Nanobody design against a Pedobacter DUF3892 domain-containing protein

The target was a DUF3892 domain-containing protein from Pedobacter: MAFEVQIMCVNKTTKPDPHKRISSIGGEHKGKKWHISVETAIRGIEAGHWEFYTLVNDQKRYVEIAVSTQGNKYLATSDSADTLDLIGLENCTVHD

The starting nanobody, numbered sequentially along its chain: EVQLVESGGGLVQAGGSLRLSCVASGIKMDGNPTAWYRQPPGNERDWVATIWLESTKYADSVKGRFTVSRDNAKNTLYLQMNSLEPEDTATYYCWDIIEFIWGQGTLVTVSS

The predicted pose of the binder on its target:
């Protein structure tokens, strides 16, 4: 059911909370560029349409939905307690 | 306002074909997964097919018989259904992930 997709870039906010620092994710899937908000990504993961990962040293690190102490959903990798693998990605090209 | 409107359902004999359409307004379909689901009488909704970008996925029960496609210029999702079986009888729904909404559905009845 789910498409397995590499996140290759992120866009960031100015917010100090690292769980709110990423606004959108993007990349290229089978030759097509894509770019979606974190909110849309979370909805799609929960609906079973996407399975996102990052590559760190040529190893896949799958993305999971985590919940902050304030109850906000955010994206995290399975090998990290936080969003560090995602925050370290390059910025996406300007969308729209 | 976002709307999804399904059409193309009807009564068809087993072995026949139908093409369903889902016209979206208020959103663009081309950036997010859009899907067909179906609800057989007296049963829960089952996933049928999803298209995202140019990639497609299908439920095992419909592989080789159904084809999902999209026309971005018309903002329309299609489901081509071939070799229909009585077990394909259901109300078919278009679904959009951004708005978490369903269309009204279009009934397909396959007679033996």
């Amino acid at each position: 059911m789910a498409f397995e997709v590499q996140i290759m870039c992120v866009n960031k906010t100015t917010k100090p909370d690292p769980h709110k620092r990423i606004s959108s994710i993007g990349g290229e899937h089978k030759g097509k560029k894509w770019h979606i908000s974190v909110e849309t990504a979370i909805r799609g993961i929960e609906a079973g349409h996407w399975e996102f990962y990052t590559l760190v040293n040529d190893q896949k690190r799958y993305v999971e939905i985590a919940v902050s102490t304030q109850g906000n959903k955010y994206l995290a990798t399975s090998d990290s307690a936080d969003t560090l693998d995602l925050i370290g990605l390059e910025n996406c090209t300007v969308h729209d | 306002e976002v709307q999804l409107v399904e059409s193309g359902g009807g009564l068809v004999q087993a072995g026949g074909s139908l093409r369903l359409s889902c016209v979206a307004s208020g959103i663009k379909m081309d950036g997010n997964p859009t899907a067909w689901y179906r609800q057989p009488p007296g049963n829960e909704r089952d996933w049928v097919a999803t298209i995202w970008l140019e990639s497609t996925k299908y439920a095992d029960s419909v592989k080789g018989r159904f084809t999902v496609s999209r026309d971005n210029a018309k903002n329309t999702l299609y489901l081509q259904m071939n070799s229909l079986e009585p077990e394909d009888t259901a109300t078919y729904y278009c679904w959009d992930i951004i708005e978490f909404i369903w269309g009204q559905g279009t009934l397909v009845t396959v007679s033996s």

All structures and binding effects described here were computed, not measured.

The first mutant, I97N+I98A, was predicted to bind more tightly than the starting design. In the binder's CDR3, Ile97 had rested against target Arg43, Gly44 and Trp50, whereas Asn97 hydrogen-bonded to the backbone of target Thr40 and Gly44. Binder Ile98 had only grazed the target, and Ala98 made a backbone hydrogen bond to target Arg43. This helical patch seemed to suit polar partners, though neither mutation could be credited alone. Both were carried forward.

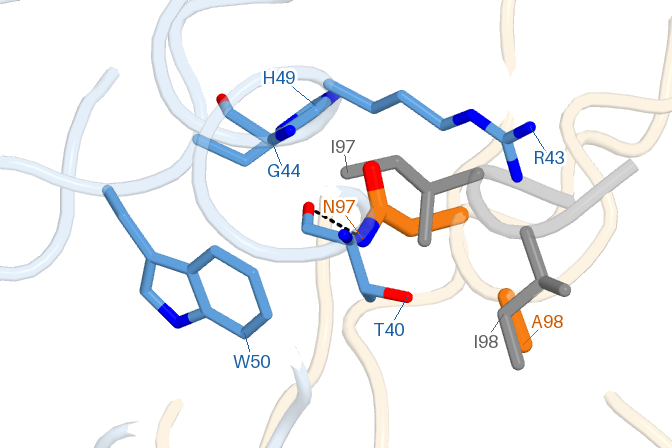
I97N+I98A near target Thr40, Arg43 and Gly44, with old side chains gray, new ones orange and target residues blue. Only one of the repeated predictions is pictured each time, with dashes for its possible hydrogen bonds; the discussion ignores those that don't recur across predictions.

For N32D+N97L, predicted binding went sharply down from the best design so far. No reliable pose emerged, so the new contacts were unknown. Leucine could not make the side-chain hydrogen bonds of binder Asn97, and aspartate added a charge in CDR1 where Asn32 had brushed target Ile36, Thr40 and Trp50. Both were dropped.

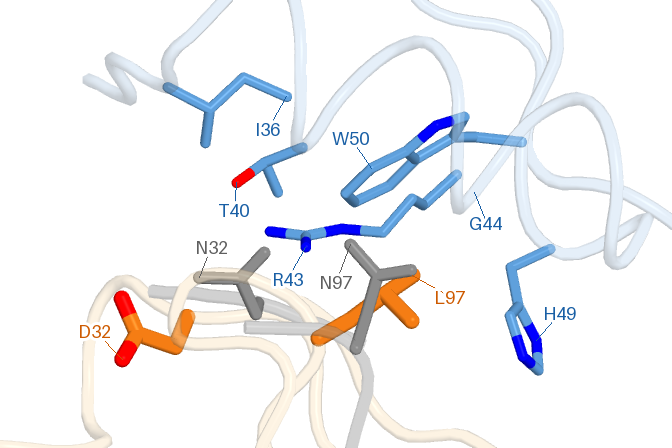
N32D+N97L with target Ile36, Thr40, Arg43, Gly44, His49 and Trp50.

Modelling of W95L gave impaired binding. Trp95 in CDR3 had lain against target Ala47 and His49, but leucine hardly reached the histidine, and binder Tyr37 and Thr50 lost their hydrogen bonds to it. The broad indole probably helped hold that arrangement together, and it was retained.

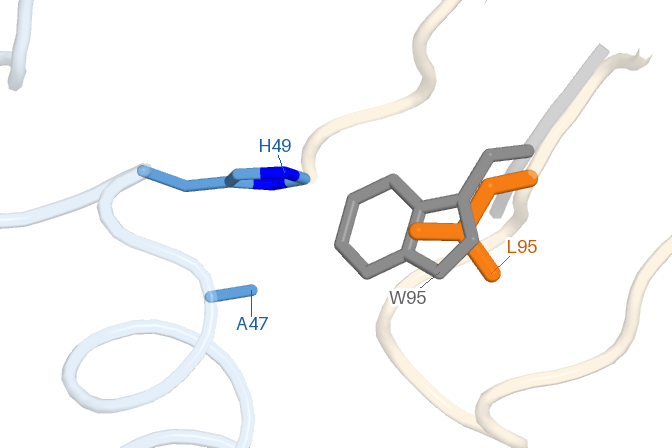
W95L beside target Ala47 and His49.

P33V+T50Y was expected to weaken binding. Val33 in CDR1 kept proline's contacts with target His49 and Trp50. Tyr50 in CDR2 still met target Phe3 and His49 but lacked threonine's hydrogen bond to the latter. Binder Tyr37 also lost its bond to target His49, and binder Asn97 its bond to target Thr40. Crowding by tyrosine was plausible but unproven, and the pair was discarded.

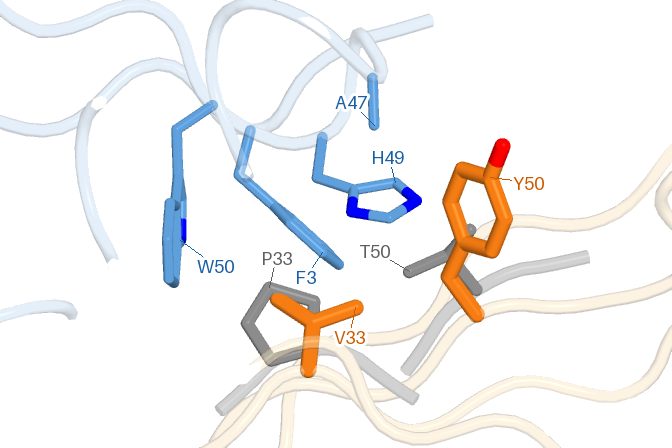
P33V+T50Y among target Phe3, Ala47, His49 and Trp50.

The N97L variant bound less tightly in the prediction than the best design so far. Leucine exchanged the hydrogen bonds to the backbone of target Thr40 and Gly44 for isoleucine-like packing against target Arg43, Gly44 and Trp50. This supported keeping asparagine for its polar contacts. The loss was smaller than with N32D+N97L, suggesting that Asp32 had added harm of its own.

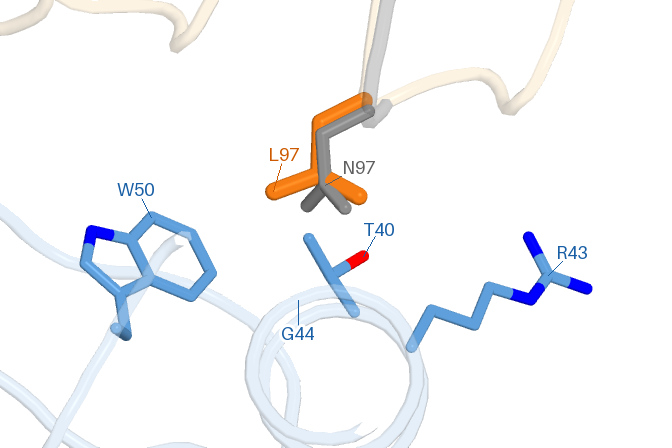
N97L beside target Thr40, Arg43, Gly44 and Trp50.

With P33T, predicted binding showed no clear shift. Threonine preserved the contacts with target His49 and Trp50 and added a hydrogen bond to His49, while binder Asn97 gained contact with target Arg43. However, binder Thr50 lost its own bond to that histidine, so the changes may have cancelled. Proline stayed.

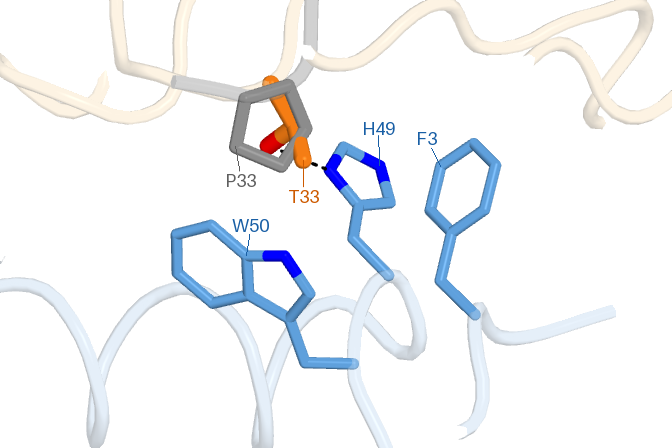
P33T with target Phe3, His49 and Trp50.

Modelling of F100N gave improved binding. This CDR3 position touched target Arg43 before and after, but binder Asn97 now also lay against that arginine and made a backbone hydrogen bond to it. A smaller, polar neighbor may have let the loop settle around the charged side chain. The mutation joined the best design so far.

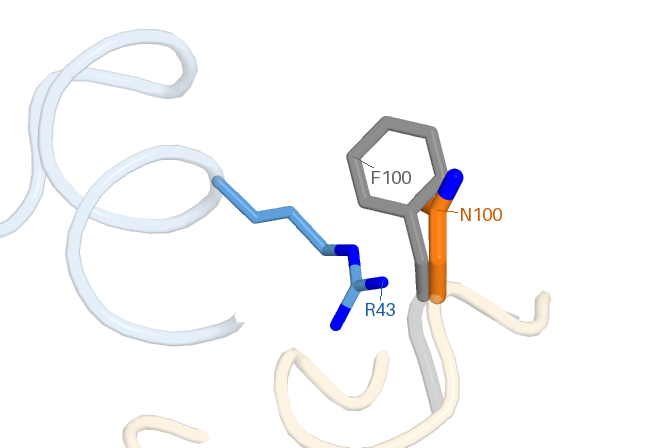
F100N beside target Arg43.

A35Y+S55Y was expected to weaken binding greatly. Tyr35 in CDR1 only skimmed target His49 and Trp50, where alanine had skimmed His49. Tyr55 in CDR2 kept serine's contact with target Phe3 and reached His49, bonding to its backbone. But the pose moved: binder Pro33 and Tyr37 lost their interactions with target His49, and binder Thr50 left target Phe3. The added bulk seemed hard to accommodate, and neither tyrosine was kept.

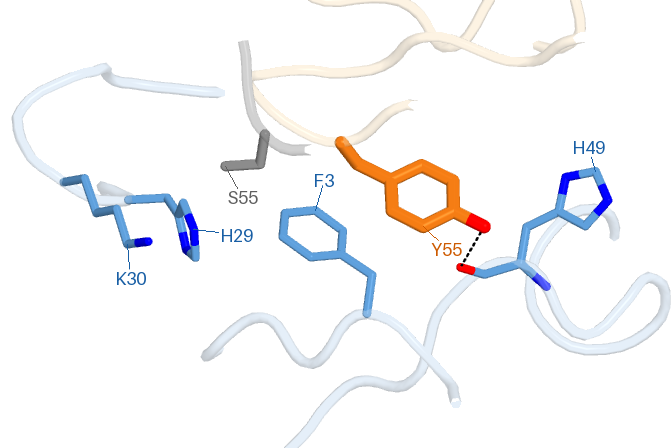
S55Y with target Phe3, His29, Lys30 and His49.

The T50Q variant was predicted to bind far less tightly than the best design so far. Glutamine retained threonine's contacts with target Phe3 and His49, including hydrogen bonding to the histidine, and added a bond to the backbone of target Met1. These contacts did not explain the loss, although a long, flexible side chain might have fitted poorly here. Threonine was retained.

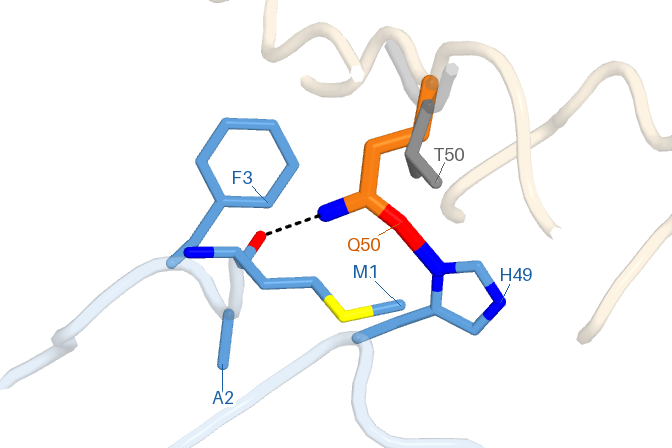
T50Q among target Met1, Ala2, Phe3 and His49.

For A98R, predicted binding stayed about level. Arginine made the same backbone hydrogen bond to target Arg43 as alanine, an interaction that needs no particular side chain. The mutation was not adopted.

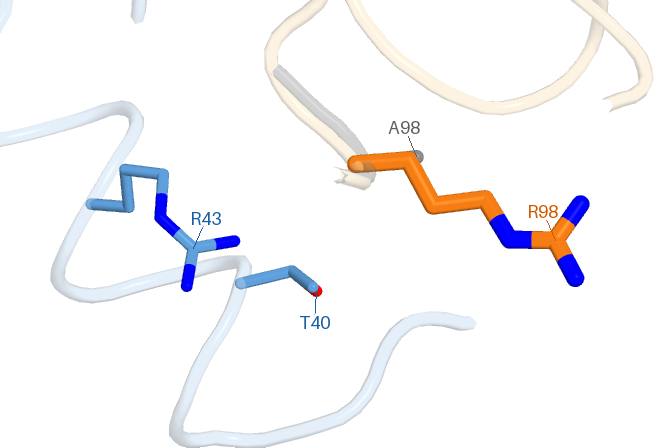
A98R near target Thr40 and Arg43.

Modelling of L53F left binding essentially unaltered. Like leucine, this CDR2 phenylalanine sat against target Lys32 and Trp34. It also reached target His29, which gained a hydrogen bond from binder Ser55. Either hydrophobic side chain apparently sufficed, and leucine stayed.

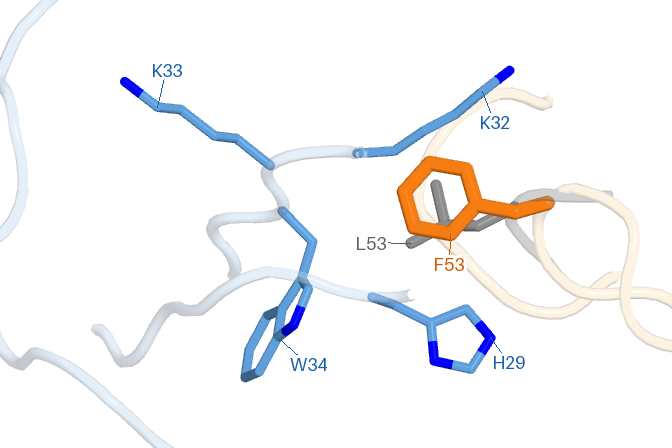
L53F beside target His29, Lys32, Lys33 and Trp34.

W52M+K57I was expected to weaken binding severely, and no dependable pose was obtained. In CDR2, Trp52 had spanned target Phe3, Val5, His29, Trp34 and Trp50, while Lys57 had touched target Phe3. Losing a large ring from so aromatic a pocket was the likelier cause, but the mutations were not tested separately. Both were rejected.

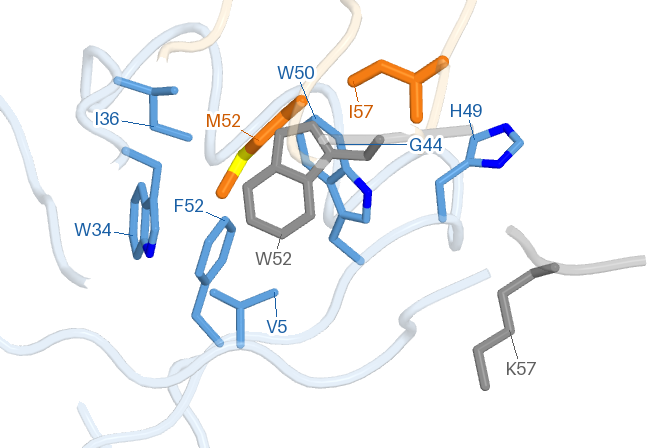
W52M+K57I with target Val5, Trp34, Ile36, His49 and Trp50.

The N32F variant was computed to bind less tightly than the best design so far. Phenylalanine turned asparagine's glancing contacts with target Ile36 and Thr40 into fuller packing, but binder Asn97 no longer lay against target Arg43. Filling this edge may have disturbed CDR3, and Asn32 was kept.

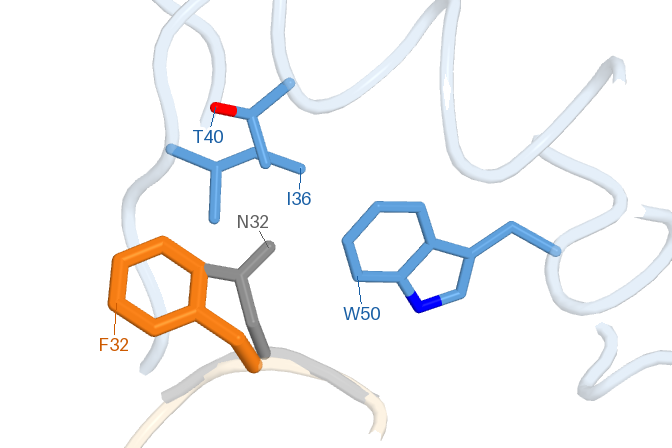
N32F beside target Ile36, Thr40 and Trp50.

With P33L, predicted binding rose sharply. Leucine kept proline's contacts with target His49 and Trp50 and extended to target Phe3, which neither valine nor threonine had reached. Better filling of this aromatic cluster probably outweighed the loss of hydrogen bonds from binder Asn97 to target Gly44 and from binder Ala98 to target Arg43. The mutation was carried forward.

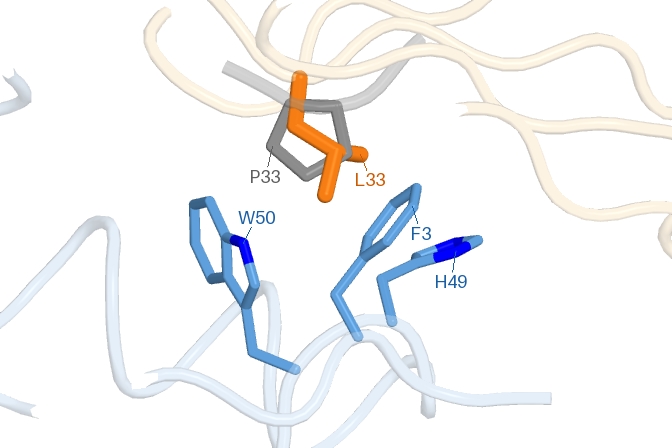
P33L among target Phe3, His49 and Trp50.

Modelling of L33F+N97W gave greatly impaired binding. Binder Phe33 touched the same target residues as leucine. Binder Trp97 spread across target Thr40, Arg43, Gly44, His49 and Trp50 but gave up asparagine's hydrogen bonds, and binder Tyr37 and Thr50 lost theirs to target His49. The larger rings seemed to displace polar interactions, and the pair was dropped.

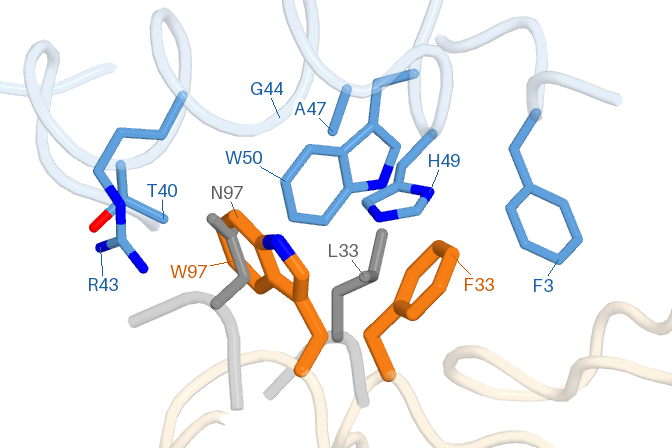
L33F+N97W with target Phe3, Thr40, Arg43, Gly44, His49 and Trp50.

S55V was expected to leave binding about unchanged. Valine kept serine's contact with target Phe3 and added one with target Lys30. The position appeared to tolerate a small side chain of either polarity, and serine stayed.

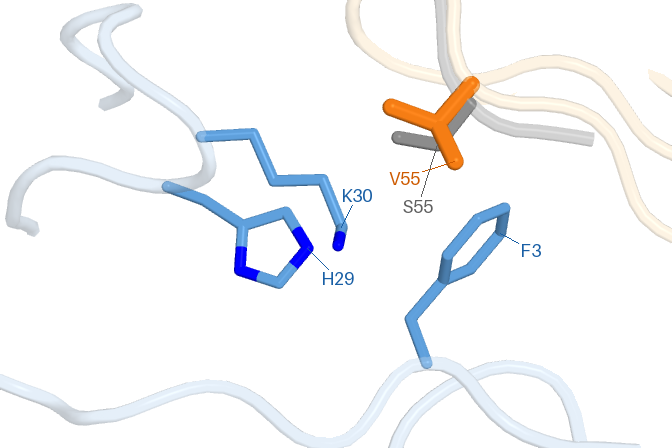
S55V near target Phe3, His29 and Lys30.

The L33F+S55Y variant was predicted to bind far less tightly than the best design so far, with no credible pose to inspect. Binder Leu33 and Ser55 had both touched target Phe3, so new rings there may have crowded it. Each mutation had appeared in another strongly disfavored pair, but neither was tried alone.

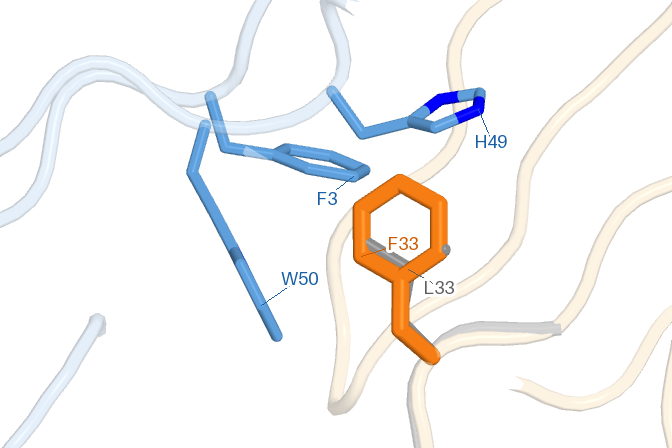
L33F, laid onto the earlier design's pose, with target Phe3, His49 and Trp50.

The best design overall combined P33L+I97N+I98A+F100N. It had a confidently modelled interface and was predicted to bind far better than the start: EVQLVESGGGLVQAGGSLRLSCVASGIKMDGNLTAWYRQPPGNERDWVATIWLESTKYADSVKGRFTVSRDNAKNTLYLQMNSLEPEDTATYYCWDNAENIWGQGTLVTVSS

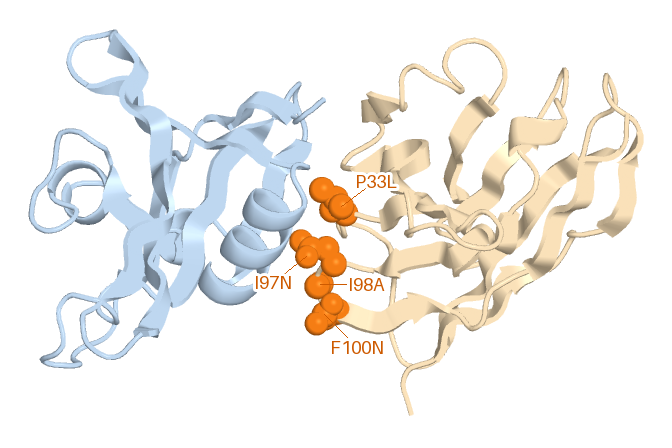
The final complex, with the target pale blue, the binder pale orange and side chains that differ from the start as orange spheres.

The predictions favored hydrophobic side chains of the right size on the target's aromatic surface. Leucine at binder position 33 bridged target Phe3, His49 and Trp50, and binder Trp52 covered the neighboring pocket, though it was never replaced alone. Target His49 was best served by binder Trp95 together with hydrogen bonds from binder Tyr37 and Thr50. The target helix bearing Thr40 and Arg43 favored asparagine at binder positions 97 and 100. Binder Glu54 kept its salt bridge to target Lys32 but went untested, while binder positions 53, 55 and 98 accepted phenylalanine, valine and arginine respectively, without gain.

The predictions disfavored shrinking binder Trp95, lengthening Thr50, making Asn97 hydrophobic, and replacing Asn32 with phenylalanine or, apparently, aspartate. Pairs of mutations that put new aromatic rings around target Phe3 and His49 also fared poorly. Extra contacts alone were an unreliable guide, particularly when they came at the cost of the hydrogen bonds to target His49.